Engineer: What surface does this minibinder cover, and what are the sequences?

Analyst: It spans exposed strands, loops and the greasy C-terminal helix of a MORN repeat-containing protein from Blastocystis hominis.

Target: MEIYSHASDHLIYHGEFNEKREREGWGIAYDEETGAMLLEGIWKGNKLVEIIRKIEGTIMTEFKRNGNNTTASNRIPLYVGEFVYDESKESFLRNGRGYWIDEGTRIATREVEWKDGVEVSGRDLYDGWHIHSLTHSILLVYFILLLC

Starting binder: DIKEILKEHIEIVFEIIEYLEDSGDSEENQKIIKYLFEILYKLMFEVEQIENEELVEKVEGPYGNGKNGYIRE

This is the structural model for those sequences.
């Protein structure tokens, strides 16, 4: 079930609703002006209670799933990388390069290459860790783009 | 603006890291660089939290009261 913008006629929400026709449960939100996908999340009574994945162009950030009493914006990133969206399965697949993020230290610990959700190759960045991996890493480019 | 201040500090940390990498491969430089990366990731996390708050506000909007959108099944 979907919500469309009166102004732009873009899709702005695809997902679940409650009996009051409020967004509730799983859903995907889209930018009203551009139509670009913004996030995959969980709603309760039209309130966003959890961001599962944040979408910024070709980069997806996957967050730790809620245990208790967290706000939608207070998320711990666990993975950041390139992706594809599979419409038939309504699922986000890792595709291209990405990075696993340590929950405690917030640094990248493993670089992985994916093809349609399947790991093709990977290397550990943690211990034996070389600060010199600063140059040309997709994670560093992602962080620079995020700042700009 | 807090977000802009954080971004400026992130840029400075990047510049210091680059300087130390160009200065040679000493054990002391590597320790400092590791510490600077830890600071960098913390600053980026704070920026991301602010941006996530902005994102939540953007997607919640008045859609739930029917003002800006309509349901299509």
């Amino acid at each position: 079930m979907e919500i469309y913008s009166h102004a732009s006629d873009h899709l702005i929400y695809h997902g679940e609703f409650n009996e009051k026709r409020e967004r509730e449960g799983w859903g995907i939100a889209y930018d009203e002006e551009t139509g670009a996908m913004l996030l995959e999340g969980i709603w309760k009574g039209n309130k966003l209670v959890e961001i599962i994945r944040k979408i910024e162009g070709t980069i997806m950030t996957e967050f730790k799933r809620n245990g208790n009493n967290t706000t939608a914006s207070n998320r711990i990133p666990l993975y950041v990388g390139e992706f594809v969206y599979d419409e038939s399965k309504e699922s986000f697949l890792r595709n291209g390069r990405g990075y696993w993020i340590d929950e405690g230290t917030r640094i990248a610990t493993r670089e992985v290459e994916w093809k349609d959700g399947v790991e093709v190759s990977g290397r550990d960045l943690y211990d034996g860790w070389h600060i010199h991996s600063l140059t040309h890493s997709i994670l560093l480019v992602y962080f620079i783009l995020l700042l700009c | 603006d807090i977000k802009e201040i954080l971004k400026e500090h992130i840029e400075i940390v990047f510049e210091i890291i680059e300087y130390l990498e160009d200065s040679g491969d000493s054990e002391e430089n590597q320790k400092i660089i590791k510490y600077l990366f830890e600071i960098l990731y913390k600053l980026m996390f704070e920026v991301e939290q602010i941006e996530n708050e902005e994102l939540v506000e953007k997607v919640e909007g008045p859609y739930g009261n029917g003002k800006n959108g309509y349901i299509r099944e």

The binder has two helices and a short strand. Structures and mutation effects here are all computed, not measured. Each design is compared with the template, the best binder so far.

Engineer: Is I10P, I71W and E73L a gain or a loss?

Analyst: A predicted loss. Proline may disturb the first helix, W71 in the strand loses target F17, and L73 gives up a salt bridge to target R21. Any could contribute.

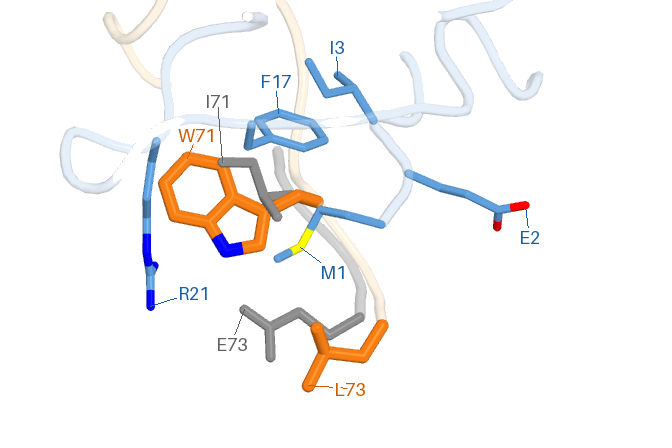
I71W and E73L near target M1, F17 and R21, with old side chains gray, new ones orange and target residues blue. In every panel, a dashed line is a polar contact in that particular model; the text follows the consensus of the predictions, so the two can differ.

Engineer: How does Y35E, E53Q and Y63S rank against the template?

Analyst: They look equivalent in the prediction. In the second helix, position 35 has no steady contact, Q53 stays against target S73, and serine replaces tyrosine's hydrogen bond to target E32 with its own.

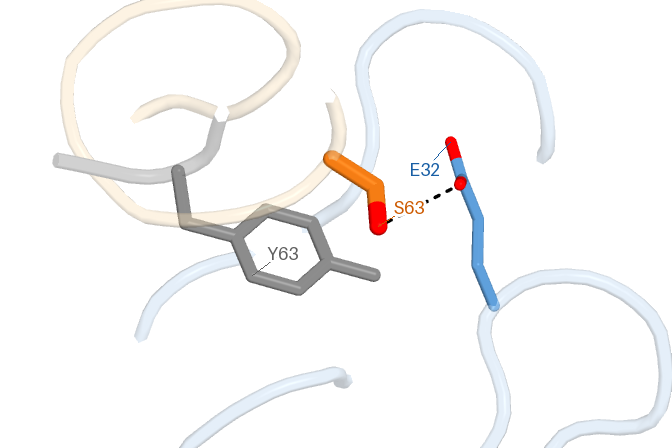
Y63S beside target E32, with the old binder laid onto the new pose.

Engineer: Does E21N, Q49Y and Y70I bind less well?

Analyst: No, just as well, as modelled. I70 loses tyrosine's packing and its bond to target D9 but keeps backbone pairing with target Y4, which may matter more. Y49 trades a hydrogen bond for packing, and position 21 remains peripheral.

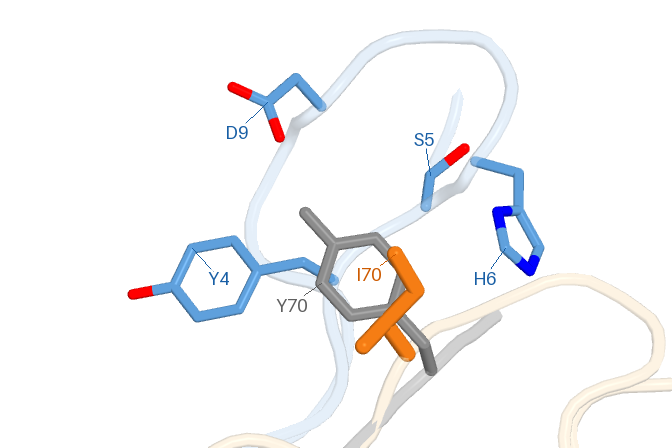
Y70I beside target Y4, S5, H6 and D9.

Engineer: Do V56L, G69T and I71N improve binding?

Analyst: No, predicted binding worsens. L56 loses target A72 and S73, T69 loses a backbone bond to target H6, and polar N71 gives up packing on target M1, F17 and R21. Both weaker designs replace I71, hinting that isoleucine fits there.

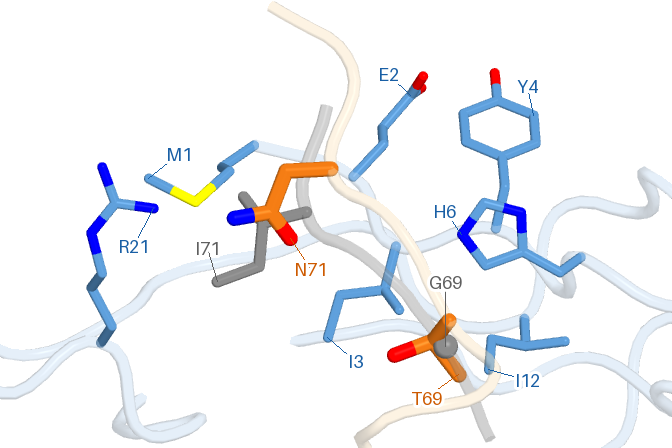
I71N and G69T near target M1, I3, H6 and R21.

Engineer: Would F37K, M44L and Y63G make the binder better?

Analyst: Probably not; the prediction looks unchanged. K37 moves from target L134 to W129, and L44 keeps methionine's contact with target F143. G63 sheds tyrosine's contacts, so that ring seems dispensable.

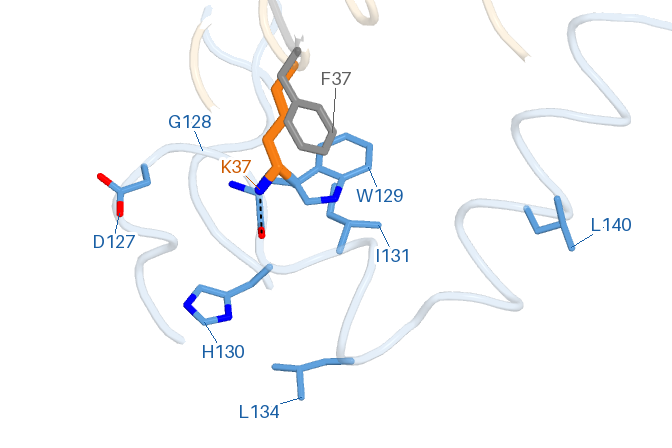
F37K near target W129 and L134.

Engineer: Would Y63S, G69A and R72K be a step backward?

Analyst: More like standing still, computationally. S63 and A69 only graze the target. K72 loses the salt bridge to target D9 but keeps its backbone bonds with target E2, again suggesting that strand pairing counts most.

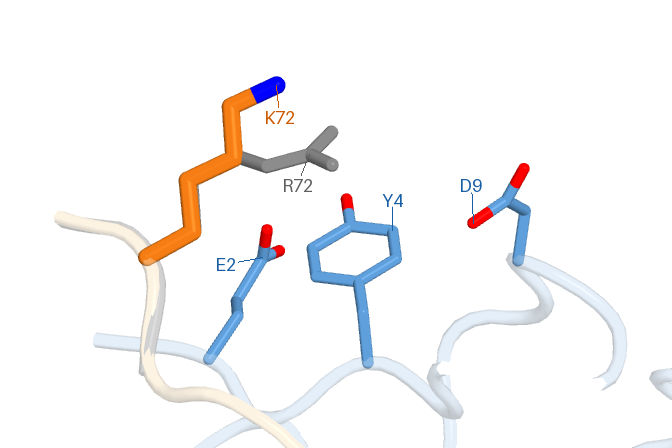
R72K beside target E2, Y4 and D9.

Engineer: Gain or loss for Y41I, E48F and G69A?

Analyst: A predicted gain, and all three enter the template. In the second helix, F48 trades a salt bridge with target K54 for packing on target F63, P77 and L146. The smaller I41 keeps target I107 but loses R106, while A69 makes little contact. Covering a hydrophobic patch with phenylalanine is a plausible cause, though not isolated.

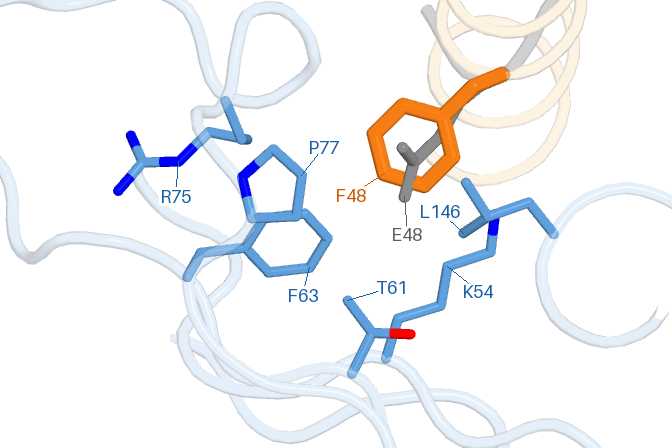
E48F among target K54, F63, P77 and L146.

Engineer: Which binds more strongly, the new template or E11P, F45Y and R72K?

Analyst: Neither, by prediction. Y45 adds packing on target V141 and L145 and a hydrogen bond to target R106's backbone. K72 keeps its pairing, and P11 grazes target Y142. Proline's cost within a helix could mask a benefit.

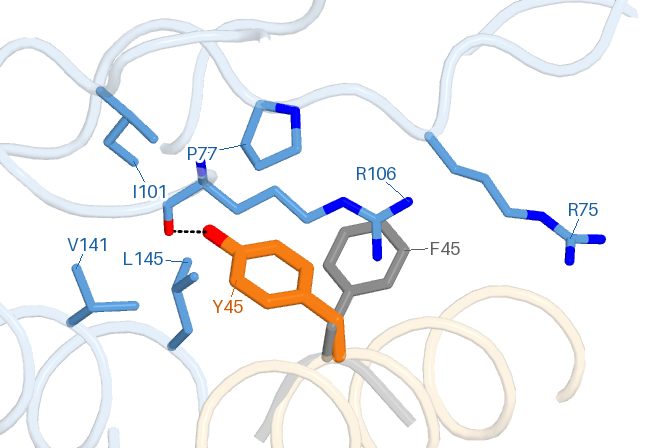
F45Y near target P77, R106, V141 and L145.

Engineer: Does E18K, V59D and N68L bind less well?

Analyst: Yes, it is predicted to. D59 gains a salt bridge to target R23 but abandons valine's packing on target A29 and L39, and neighboring E60 loses target K47 and L48. K18 has no steady contact and L68 keeps its backbone pairing, so I suspect the charge in a greasy site.

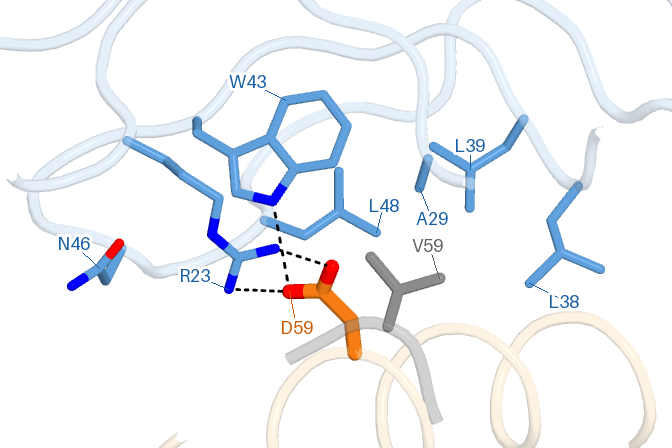
V59D among target R23, A29, L39 and W43.

Engineer: Do F14E, M44L and A69G improve binding?

Analyst: No, they come out roughly neutral in the prediction. Position 14 has no steady contact either way, L44 shifts from target F143 to Y142 and L146, and G69 restores the backbone bond to target H6.

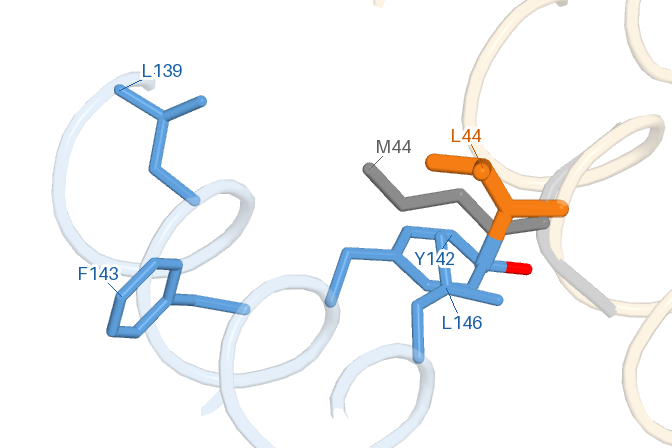
M44L beside target Y142, F143 and L146.

Engineer: Would F37D, E53T and K58H be better?

Analyst: Probably not; modelled binding looks unchanged. D37 moves from target H136 to T135, T53 loses target S73, and H58 replaces a salt bridge to target D31 with a hydrogen bond. These positions seem tolerant.

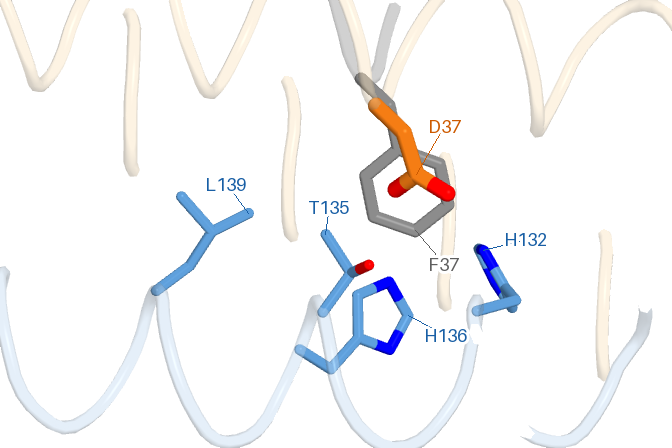
F37D near target T135 and H136.

Engineer: Are I17L, R72K and E73L a step backward?

Analyst: The prediction stands still. L17 has no steady contact, K72 stays paired, and L73 again loses the salt bridge to target R21. That makes E73L a less likely cause of the first design's loss.

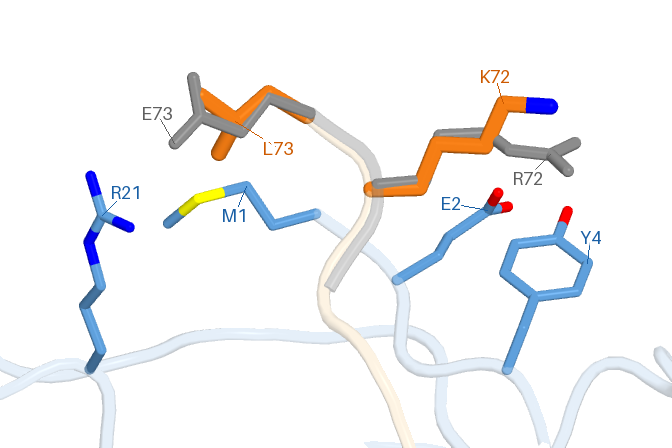
R72K and E73L near target M1, E2, Y4 and R21.

Engineer: What about Q49F, L55F and E60Q, gain or loss?

Analyst: Seemingly a loss, as computed. F49 swaps a hydrogen bond to target S73's backbone for packing on target N74 and I76. F55 and Q60 keep their partners, so the contacts don't explain it well. Extra bulk or lost charge might matter.

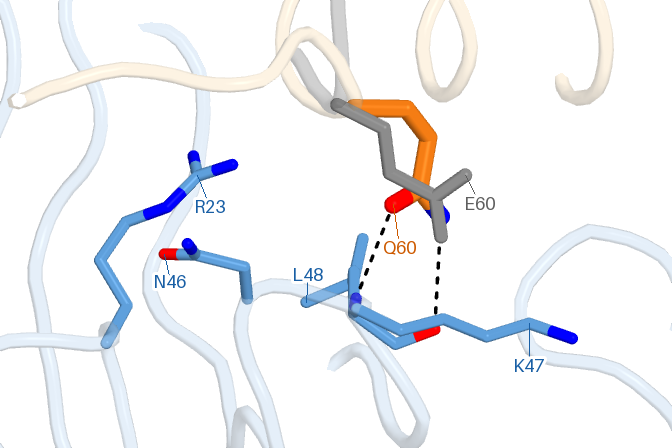
E60Q beside target R23, K47 and L48.

Engineer: Where does E18Q, F37Q and R72K rank?

Analyst: Level with the template in predicted binding. Q37 leaves target H136, packs on target L134 and I138, and hydrogen-bonds to target T135, while binder M44 loses target F143. Positions 18 and 72 behave as before.

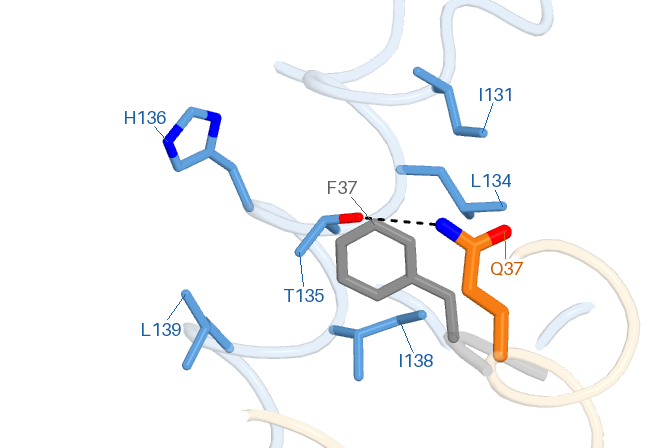
F37Q among target L134, T135, H136 and I138.

Engineer: Does F45Y, K58R and A69V bind less well?

Analyst: No, it is expected to bind just as well. Y45 only retains phenylalanine's contacts here, R58 preserves the salt bridge to target D31, and V69 rests on target I3.

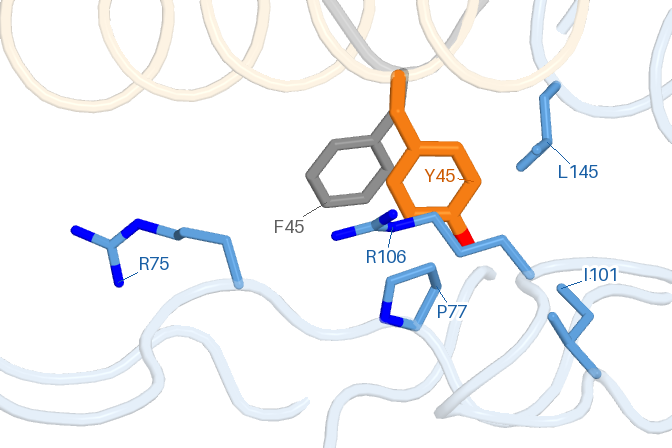
F45Y near target P77 and R106.

Engineer: Do F37Q, M44I and F45Y improve binding?

Analyst: Yes, the prediction improves, and this becomes the template. Q37 hydrogen-bonds to target T135 and the backbone of target I131. I44 moves from target F143 to Y142 and L146, while Y45 reaches target L145 and bonds to target R106's backbone. The first helix also gains contacts with target I138 and Y142. F37Q and F45Y each appear in neutral designs, so the benefit may come from I44 or from the combination.

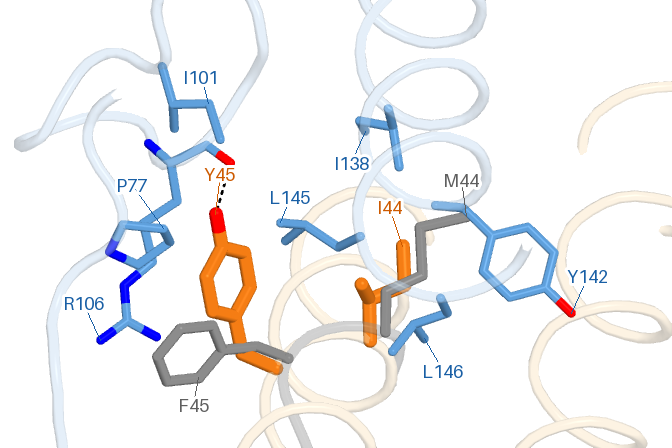
F45Y and M44I near target P77, R106, Y142, L145 and L146.

Engineer: Would E21Q, Q30V and V56I make it better?

Analyst: Probably not; predicted binding holds level. Q21 adds a bond to target H132, V30 largely loses target I131, and I56 trades target S73 for I51 while keeping target L48 and A72.

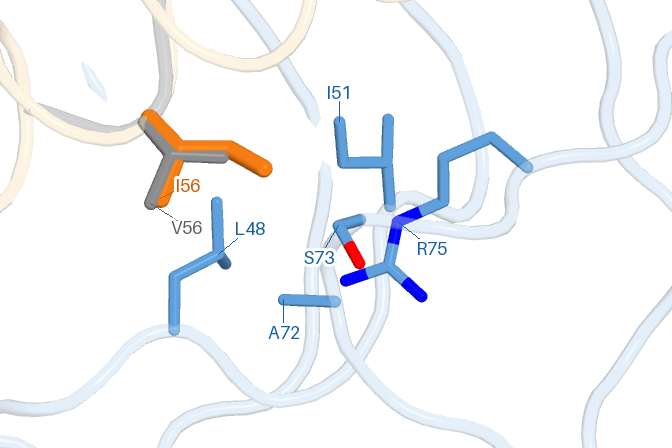
V56I among target L48, I51, A72 and S73.

Engineer: Which design is best overall?

Analyst: The one carrying F37Q, Y41I, M44I, F45Y, E48F and G69A. It is predicted to bind better than the start, with a confidently modelled interface.

Final binder: DIKEILKEHIEIVFEIIEYLEDSGDSEENQKIIKYLQEILIKLIYEVFQIENEELVEKVEGPYGNGKNAYIRE

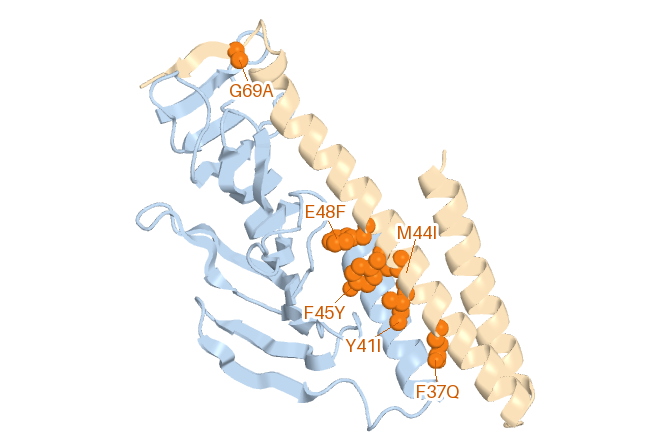
The final complex, with the target pale blue, the binder pale orange and side chains that differ from the start as orange spheres.

Engineer: So what does this target want?

Analyst: The predictions favor hydrophobic coverage of its C-terminal helix and the adjoining patch around target F63 and P77. That means isoleucines at binder 41 and 44 and aromatics at 45 and 48, with Q37 supplying hydrogen bonds. Farther along, they favor aliphatic side chains at binder 55, 56 and 59, against target L38, L39 and L48. The binder's strand pairs with target E2 and Y4 through the backbones of 72 and 70, with I71 packed between them on target M1 and F17. Binder positions 53, 58, 63 and 69 accept varied side chains.

The changes to treat warily are a charge at 59, replacing I71, proline at 10, and phenylalanines at 49 and 55 alongside E60Q. Each appears only in company with other mutations, so those warnings remain inferences.